Student: The binder, a nanobody, covers a mostly helical surface of DhaS, the dihydroxyacetone kinase transcriptional activator from Bacillota.

Target sequence: MSSSQITKKVLGDALKELMRSKPLNKISIQNIVDECGLNRQTFYYHFHDIYDLLGWIYEKEAVEKIAQYKSYKHWTEGFYHVFKYIEDNKSFCMNTLNSLGREHLDNYLYSVTYDLVLGVVYELSNNMKVKEEHKKFIANFYTLAFIGLIIQWMKNGMKEDPKIIIEDLSELIEGNFIKALQKYENEDDSQ

Starting binder: QVQLVETGGGLVQPGGSLKLSCAASGSISRLTLMGWYRQAPGKQRELVATMGYLGYAYSEDSVKGRFTISRDNAKNTVYLQMNSLKPEDTAVYYCNAERSFPRQEDYWGQGTQVTVSS

Modelled complex:
């Protein structure tokens, strides 16, 4: 890890710690640098503002936390780890959800979910004549739906067991991916 | 806003190998997919391989087992290791990057020529 990446991690860990007890809009750059023993000049060398740092945290967490499962045999394992990340970082994620920085949570959820769903679409459409735009449309539609369910789960206090939610989703939608792909294959072939 | 630069193309004999590289620069945050397409003379551009940000990889059946896609997110670079090359692999290879959220955005490199000929 480069010295620049070490400094970014130190700043990020400080912000995450502060967000356990303070709303994001009440956290200052001075609070962050005091928490980790750095100065404001060091902060501004790496980030434009607190929201820039917040975005970096979510992008880094997506790489480090989810990328270690990149050899998934089944997409439901990937989804379980998305829910698990949010549960394990409940204060941080809820603070983000209720802040002006919410777009960074939304972008994180989209990026990790889309990668998983598109992977399933590509696996199921292997050896099928389906145009790329149709595969991507299916993936996007279900990704937005899944994000909606994750956000709803968060807003309801994370009371439902993610395993049960994922089992219900798996049962409901895997057959639907196949049906949608088959419909597009028939249309694309007849064209 | 996003620039893609391919390297590694060239002339190779059947059975040979090449490694293509594509570096992304500019506004590169949240690129969801990076991958490779190819276009042979007189044919439509076709997907060769693509890789998601988390490392899920897809390769077209005609190249499975011979081509391997990889991605270095720290360098914003995607690679295509091409082994056991055949004359039918001759094409211009294009790097592609995609940002799907909040709007669909596609970016393309200029392409690099791969020629497999004895």
């Amino acid at each position: 890890m480069s010295s620049s990446q070490i400094t970014k991690k130190v700043l990020g860990d400080a912000l995450k710690e502060l967000m356990r007890s303070k709303p994001l809009n009440k956290i200052s750059i001075q609070n962050i640098v005091d928490e980790c023993g750095l100065n404001r000049q060091t902060f501004y060398y790496h980030f434009h503002d607190i929201y820039d740092l917040l975005g970096w945290i979510y992008e880094k967490e997506a790489v480090e936390k989810i990328a270690q499962y990149k050899s998934y045999k089944h997409w439901t394992e990937g989804f379980y780890h998305v829910f698990k990340y949010i549960e394990d970082n409940k204060s941080f994620c809820m603070n983000t959800l209720n802040s002006l920085g919410r777009e960074h949570l939304d972008n994180y959820l989209y990026s990790v979910t889309y990668d998983l769903v598109l992977g399933v679409v590509y696996e199921l459409s292997n050896n099928m004549k389906v145009k790329e735009e149709h595969k991507k449309f299916i993936a996007n539609f279900y990704t937005l739906a899944f994000i909606g369910l994750i956000i709803q789960w968060m807003k309801n206090g994370m009371k439902e067991d993610p395993k049960i939610i994922i089992e219900d989703l798996s049962e409901l939608i895997e057959g639907n991916f196949i049906k949608a792909l088959q419909k597009y294959e028939n249309e694309d072939d007849s064209q | 806003q996003v620039q893609l630069v391919e390297t590694g193309g060239g002339l190779v004999q059947p059975g040979g190998s090449l490694k293509l590289s594509c570096a992304a620069s500019g506004s590169i945050s949240r690129l969801t997919l990076m991958g490779w397409y190819r276009q042979a003379p007189g044919k439509q551009r076709e997907l060769v391989a693509t890789m998601g940000y988390l490392g899920y990889a897809y390769s077209e059946d005609s190249v499975k087992g011979r081509f391997t896609i990889s991605r270095d997110n720290a360098k914003n670079t995607v690679y295509l290791q091409m082994n056991s090359l055949k004359p039918e692999d001759t094409a211009v290879y294009y790097c592609n990057a995609e940002r799907s959220f909040p709007r669909q955005e596609d970016y393309w490199g200029q392409g690099t020529q791969v020629t497999v000929s004895s």

What does that surface offer?

Tutor: Hydrophobic and aromatic side chains such as V112, L118 and Y122, mixed with charged ones such as D115 and K136. Numbering is sequential along each chain, with no antibody scheme. All structures and outcomes here are computed predictions, not measurements. Each trial changes one binder residue in the template, the best design so far.

Student: The binder's L33, in CDR1, rests against the target's L118. What does L33N do to predicted affinity?

Tutor: It lowers it, so the template stays. The complex can no longer be modelled with confidence. A small polar amide is probably a poor partner for a leucine.

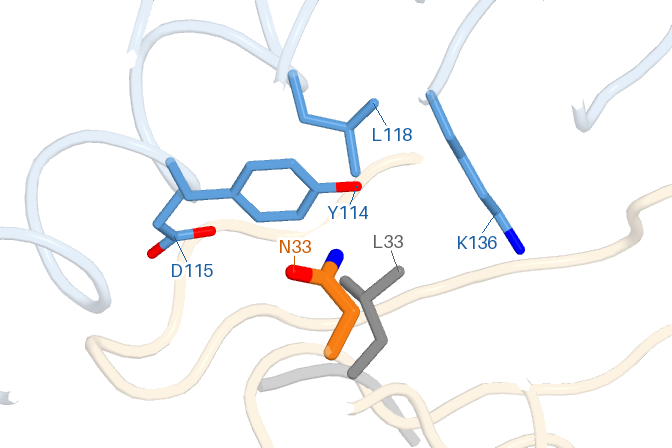
L33N near the target's Y114, D115, L118 and K136, with the old side chain gray, the new one orange and target residues blue. These views use one predicted model apiece and draw its polar contacts as dashes; a bond that most other predictions lack is treated as absent in the text.

Student: S100, in CDR3, lies against the target's Y110 and Y114. Does S100T undermine the template's predicted binding?

Tutor: No, it keeps pace, but is not adopted. Threonine touches and hydrogen-bonds to Y110 while losing Y114, perhaps an even trade.

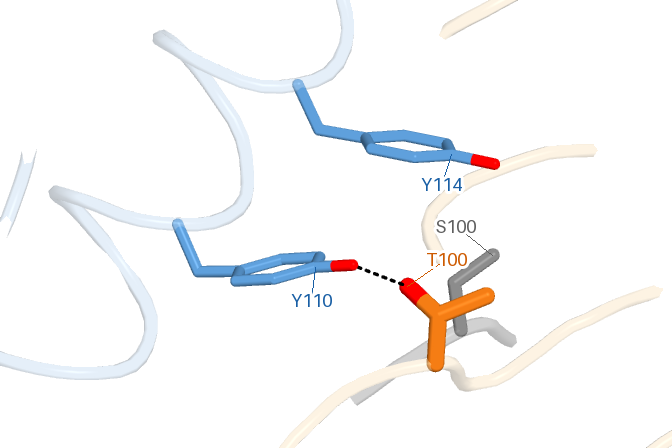
S100T beside the target's Y110 and Y114.

Student: Its neighbor F101 contacts the target's N107, Y110 and L144. Does F101Y leave modelled binding unchanged?

Tutor: No, it goes up, and this becomes the template. Tyrosine keeps Y110 and L144 and meets D106 in place of N107, while the binder's Y53 picks up the target's S111. The ring likely preserves the packing, with a hydroxyl suited to the polar rim.

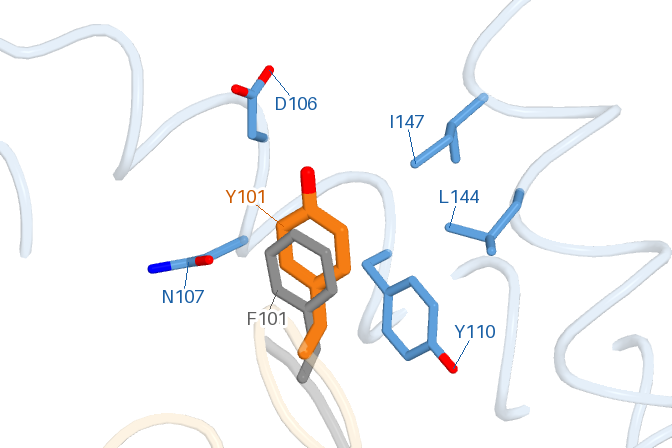
F101Y among the target's D106, N107, Y110, L144 and I147.

Student: L33 now touches the target's Y114 as well as L118. If I keep only predicted improvements, does L33I qualify?

Tutor: It doesn't; predicted binding falls sharply, and no reliable pose emerges. Isoleucine is hydrophobic too, but branches closer to the backbone. Together with asparagine, it suggests that leucine's shape matters along with its greasiness.

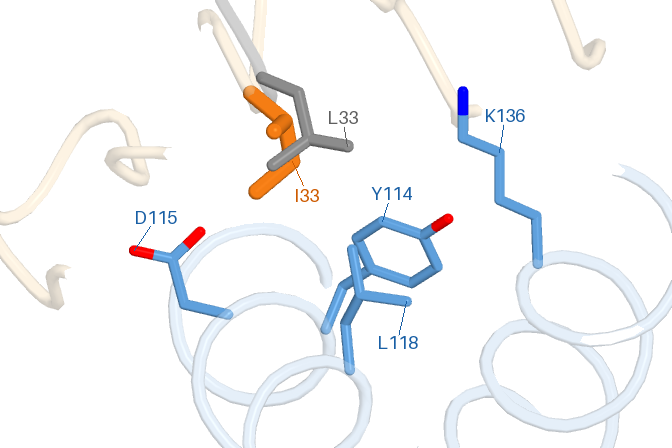
L33I near the target's Y114, D115, L118 and K136.

Student: Y101 sits against the target's D106, Y110 and L144. Is predicted binding lower or higher after Y101I?

Tutor: Much lower, and the binder's placement becomes uncertain. A short, branched side chain presumably cannot cover what a flat ring does.

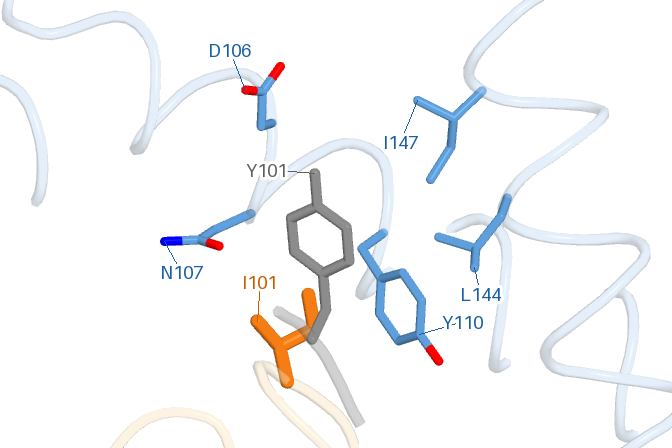
Y101I with the target's D106, N107, Y110, L144 and I147.

Student: In CDR2, L54 nestles among the target's I66, V112, D115 and L116, and its backbone hydrogen-bonds to D115. Does L54K make a weaker binder in the prediction?

Tutor: Yes, far weaker, with no trustworthy pose. Despite the nearby aspartate, this pocket is mostly hydrophobic, and burying a charge there is probably costly.

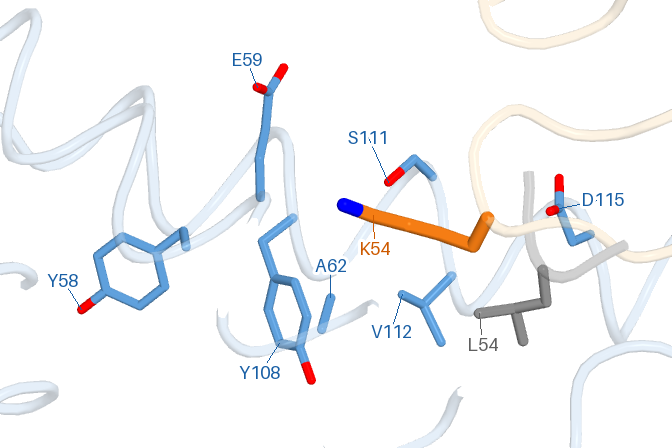
L54K near the target's E59, A62, S111, V112 and D115.

Student: S29, in CDR1, has no consistent contact with the target. What does S29N do to expected affinity?

Tutor: Nothing meaningful, so serine stays. Asparagine only grazes the target's E59, and seems too short and neutral to gain much.

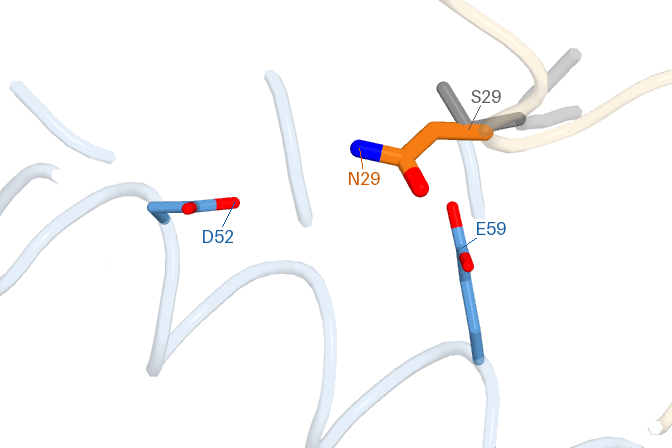
S29N near the target's D52 and E59.

Student: Does S29R, at that same unengaged serine, undermine the template's predicted binding?

Tutor: No, it builds on it and is carried forward. Arginine forms salt bridges with the target's D52 and E59, and the binder's L54 gains the target's A67. Length and positive charge apparently let it engage an acidic patch that asparagine hardly reaches.

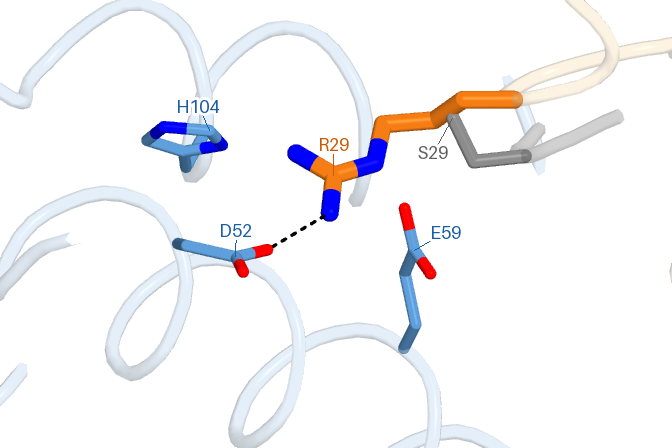
S29R with the target's D52, E59 and H104.

Student: Next door, R30 leans on the target's N107. Does R30N leave computed binding unchanged?

Tutor: No, it rises, giving a new template. Asparagine merely brushes the target's E59, N107 and S111, so its own contacts don't explain the gain. The binder's Y53 and Y56 newly touch the target's A62 and Y72, respectively, so shedding bulk may let CDR2 settle better.

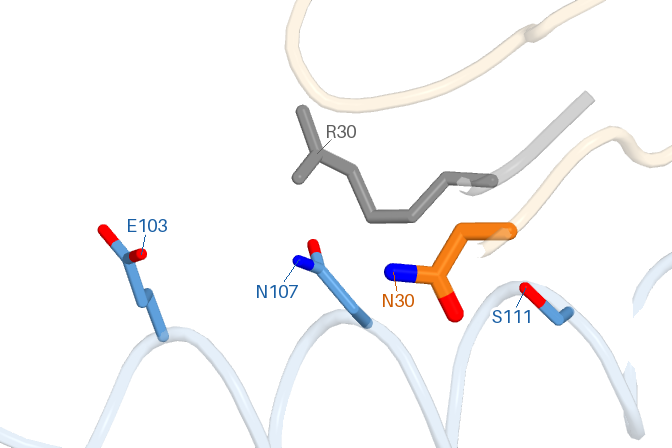
R30N near the target's E103, N107 and S111.

Student: L54 now contacts the target's I66, A67, V112, D115 and L116. Does L54F qualify as a predicted improvement?

Tutor: It doesn't; modelled binding goes down. Phenylalanine keeps the backbone bond to D115 but trades A67 and L116 for V63 and S111. The binder's Y53 loses A62, V112 and its own backbone bond to D115, suggesting that the larger ring displaces its neighbor.

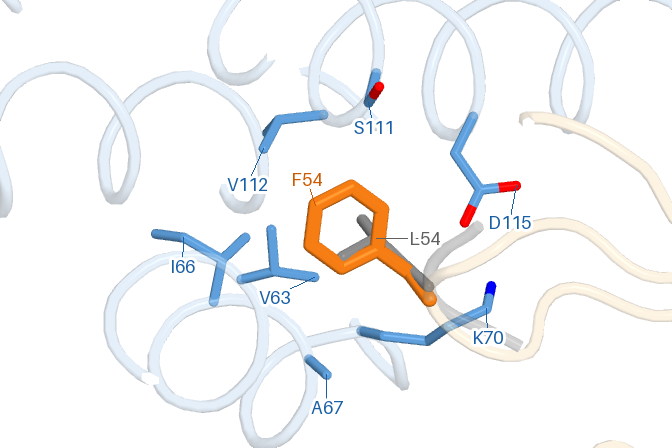
L54F among the target's V63, I66, A67, S111, V112 and D115.

Student: R29 pairs with the target's D52 and E59 and lies against its G55. Is predicted binding lower or higher after R29F?

Tutor: Far lower. Phenylalanine finds no lasting contact, and both salt bridges vanish. The binder's L31 gains contacts, but its T32 loses the target's Y110 and Y114, and its T50 loses Y122. An uncharged ring evidently cannot stand in for arginine at this acidic patch.

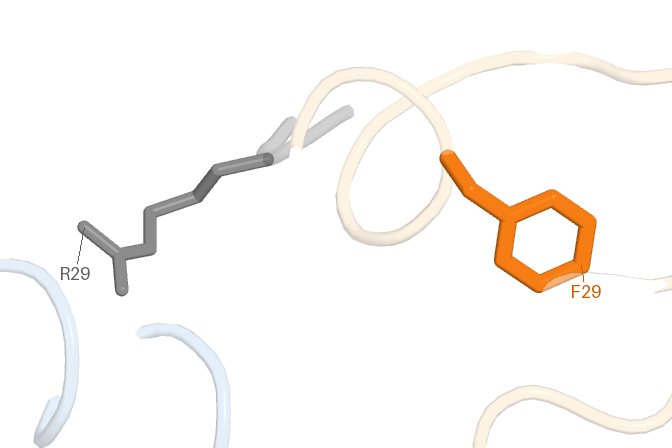
R29F, with the old binder laid onto the new pose and no target residue close enough to be drawn.

Student: The binder's G52, in CDR2, just skims the target's D115. Is G52F expected to weaken binding?

Tutor: Yes, greatly. The ring meets the target's D115, L118, G119 and Y122, and new hydrogen bonds appear elsewhere. Yet the binder's T32, T50 and L54 lose the target's Y110, Y122 and L116, respectively. The added bulk seems to wedge the binder out of position, so new contacts need not mean a better fit.

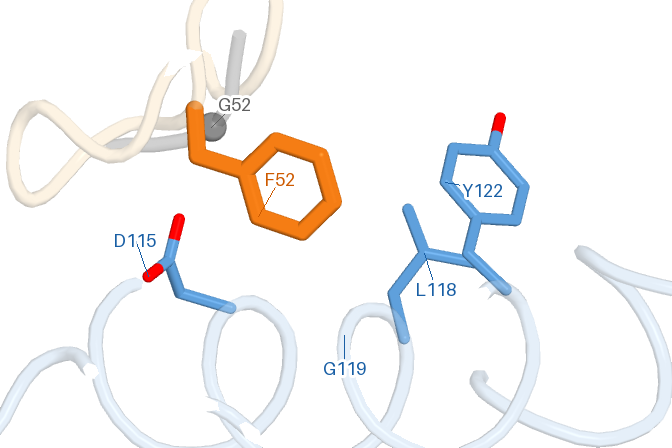
G52F against the target's D115, L118, G119 and Y122.

Student: In this template, Y101 touches the target's D106, N107, Y110, L144 and I147. What does Y101L do to predicted affinity?

Tutor: It lowers it steeply. Leucine retains only Y110. The binder's T32 also loses the target's Y114, and the binder's G55 loses its backbone bond to D115. As with isoleucine, hydrophobicity without a ring looks insufficient.

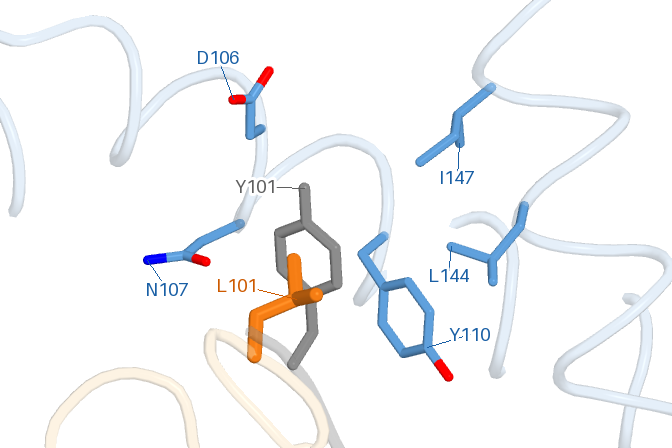
Y101L with the target's D106, N107, Y110, L144 and I147.

Student: Back at the binder's G52, with its faint touch on the target's D115, does G52I undermine modelled binding?

Tutor: Yes, severely. Isoleucine presses on D115 and L118, while the binder's Y53 comes away from the target's A62, S111 and V112. Both replacements suggest little room here, though the loop may also need glycine's backbone flexibility.

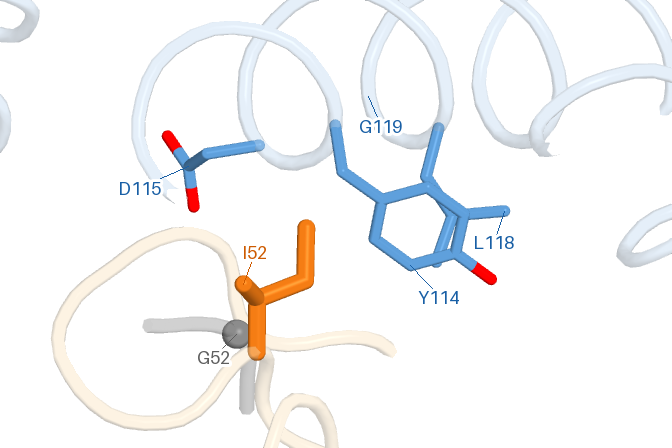
G52I beside the target's Y114, D115, L118 and G119.

Student: L54 still occupies the pocket around the target's I66, V112 and L116. Does L54W leave predicted binding unchanged?

Tutor: No, it drops heavily. Tryptophan keeps V112 and the backbone bond to D115, but leaves I66, A67 and L116 for E59, A62, V63, Y108 and S111. The binder's R29, T32 and Y53 also give up contacts. Lysine, phenylalanine and tryptophan together point to a pocket suited to something nonpolar and leucine-sized.

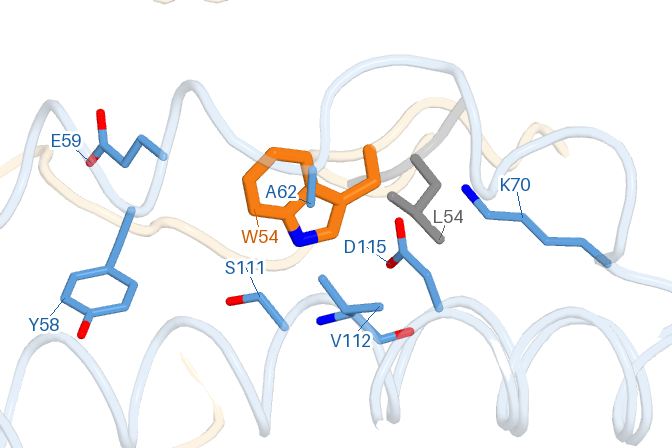
L54W near the target's E59, A62, S111, V112 and D115.

Student: Q104, in CDR3, lightly touches the target's N140. Does Q104I qualify as a predicted improvement?

Tutor: It doesn't; computed binding goes down. Isoleucine has no stable target contact, and the binder's Y53 loses its backbone bond to D115. A polar residue may suit this edge better, but the contacts don't explain that distant change.

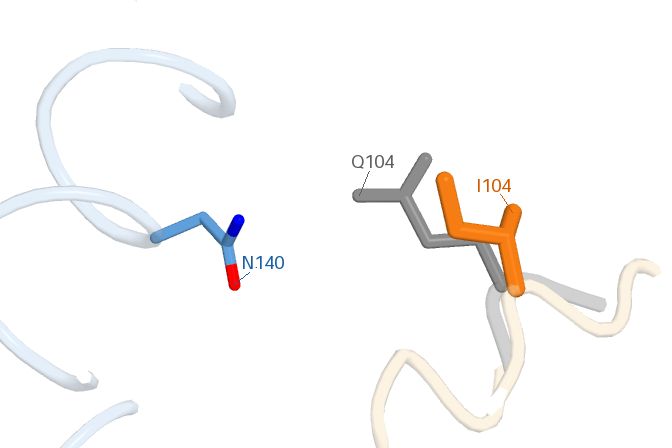
Q104I near the target's N140.

Student: Which design comes out best overall?

Tutor: The one carrying S29R/R30N/F101Y. It is predicted to bind far better than the start, with a confidently modelled interface.

Final binder: QVQLVETGGGLVQPGGSLKLSCAASGSIRNLTLMGWYRQAPGKQRELVATMGYLGYAYSEDSVKGRFTISRDNAKNTVYLQMNSLKPEDTAVYYCNAERSYPRQEDYWGQGTQVTVSS

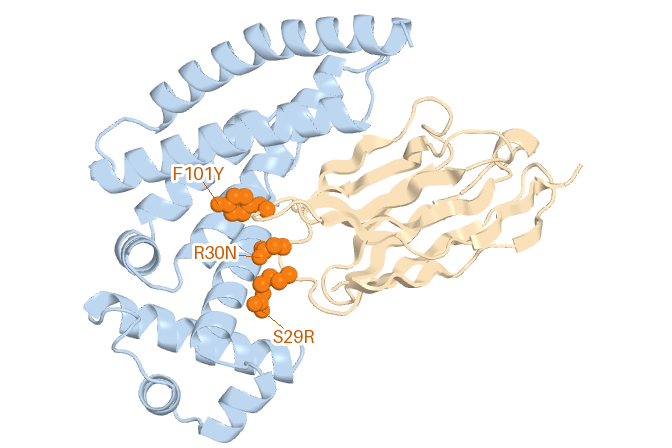
The final complex, target pale blue and binder pale orange, with side chains that differ from the start as orange spheres.

Student: What does this target want from a binder?

Tutor: The predictions favor an aromatic ring at binder position 101, preferably tyrosine, against the target's Y110, L144 and I147. They favor leucine at 33, against Y114 and L118, and at 54, in the pocket lined by I66, V112 and L116. Glycine suits 52, beside the stretch from 53 to 55 whose backbone bonds to the target's D115. Arginine at 29 serves the target's acidic D52 and E59, asparagine beats arginine at 30, and serine and threonine do equally well at 100.

The binder's T50 and Y58 on the target's Y122, and its E98 salt bridge to K136, also support the modelled interface, though no trial varies them. The predictions argue against bulk at 52, charge or large rings at 54, asparagine or isoleucine at 33, aliphatic side chains at 101, and hydrophobic replacements at 29 or 104.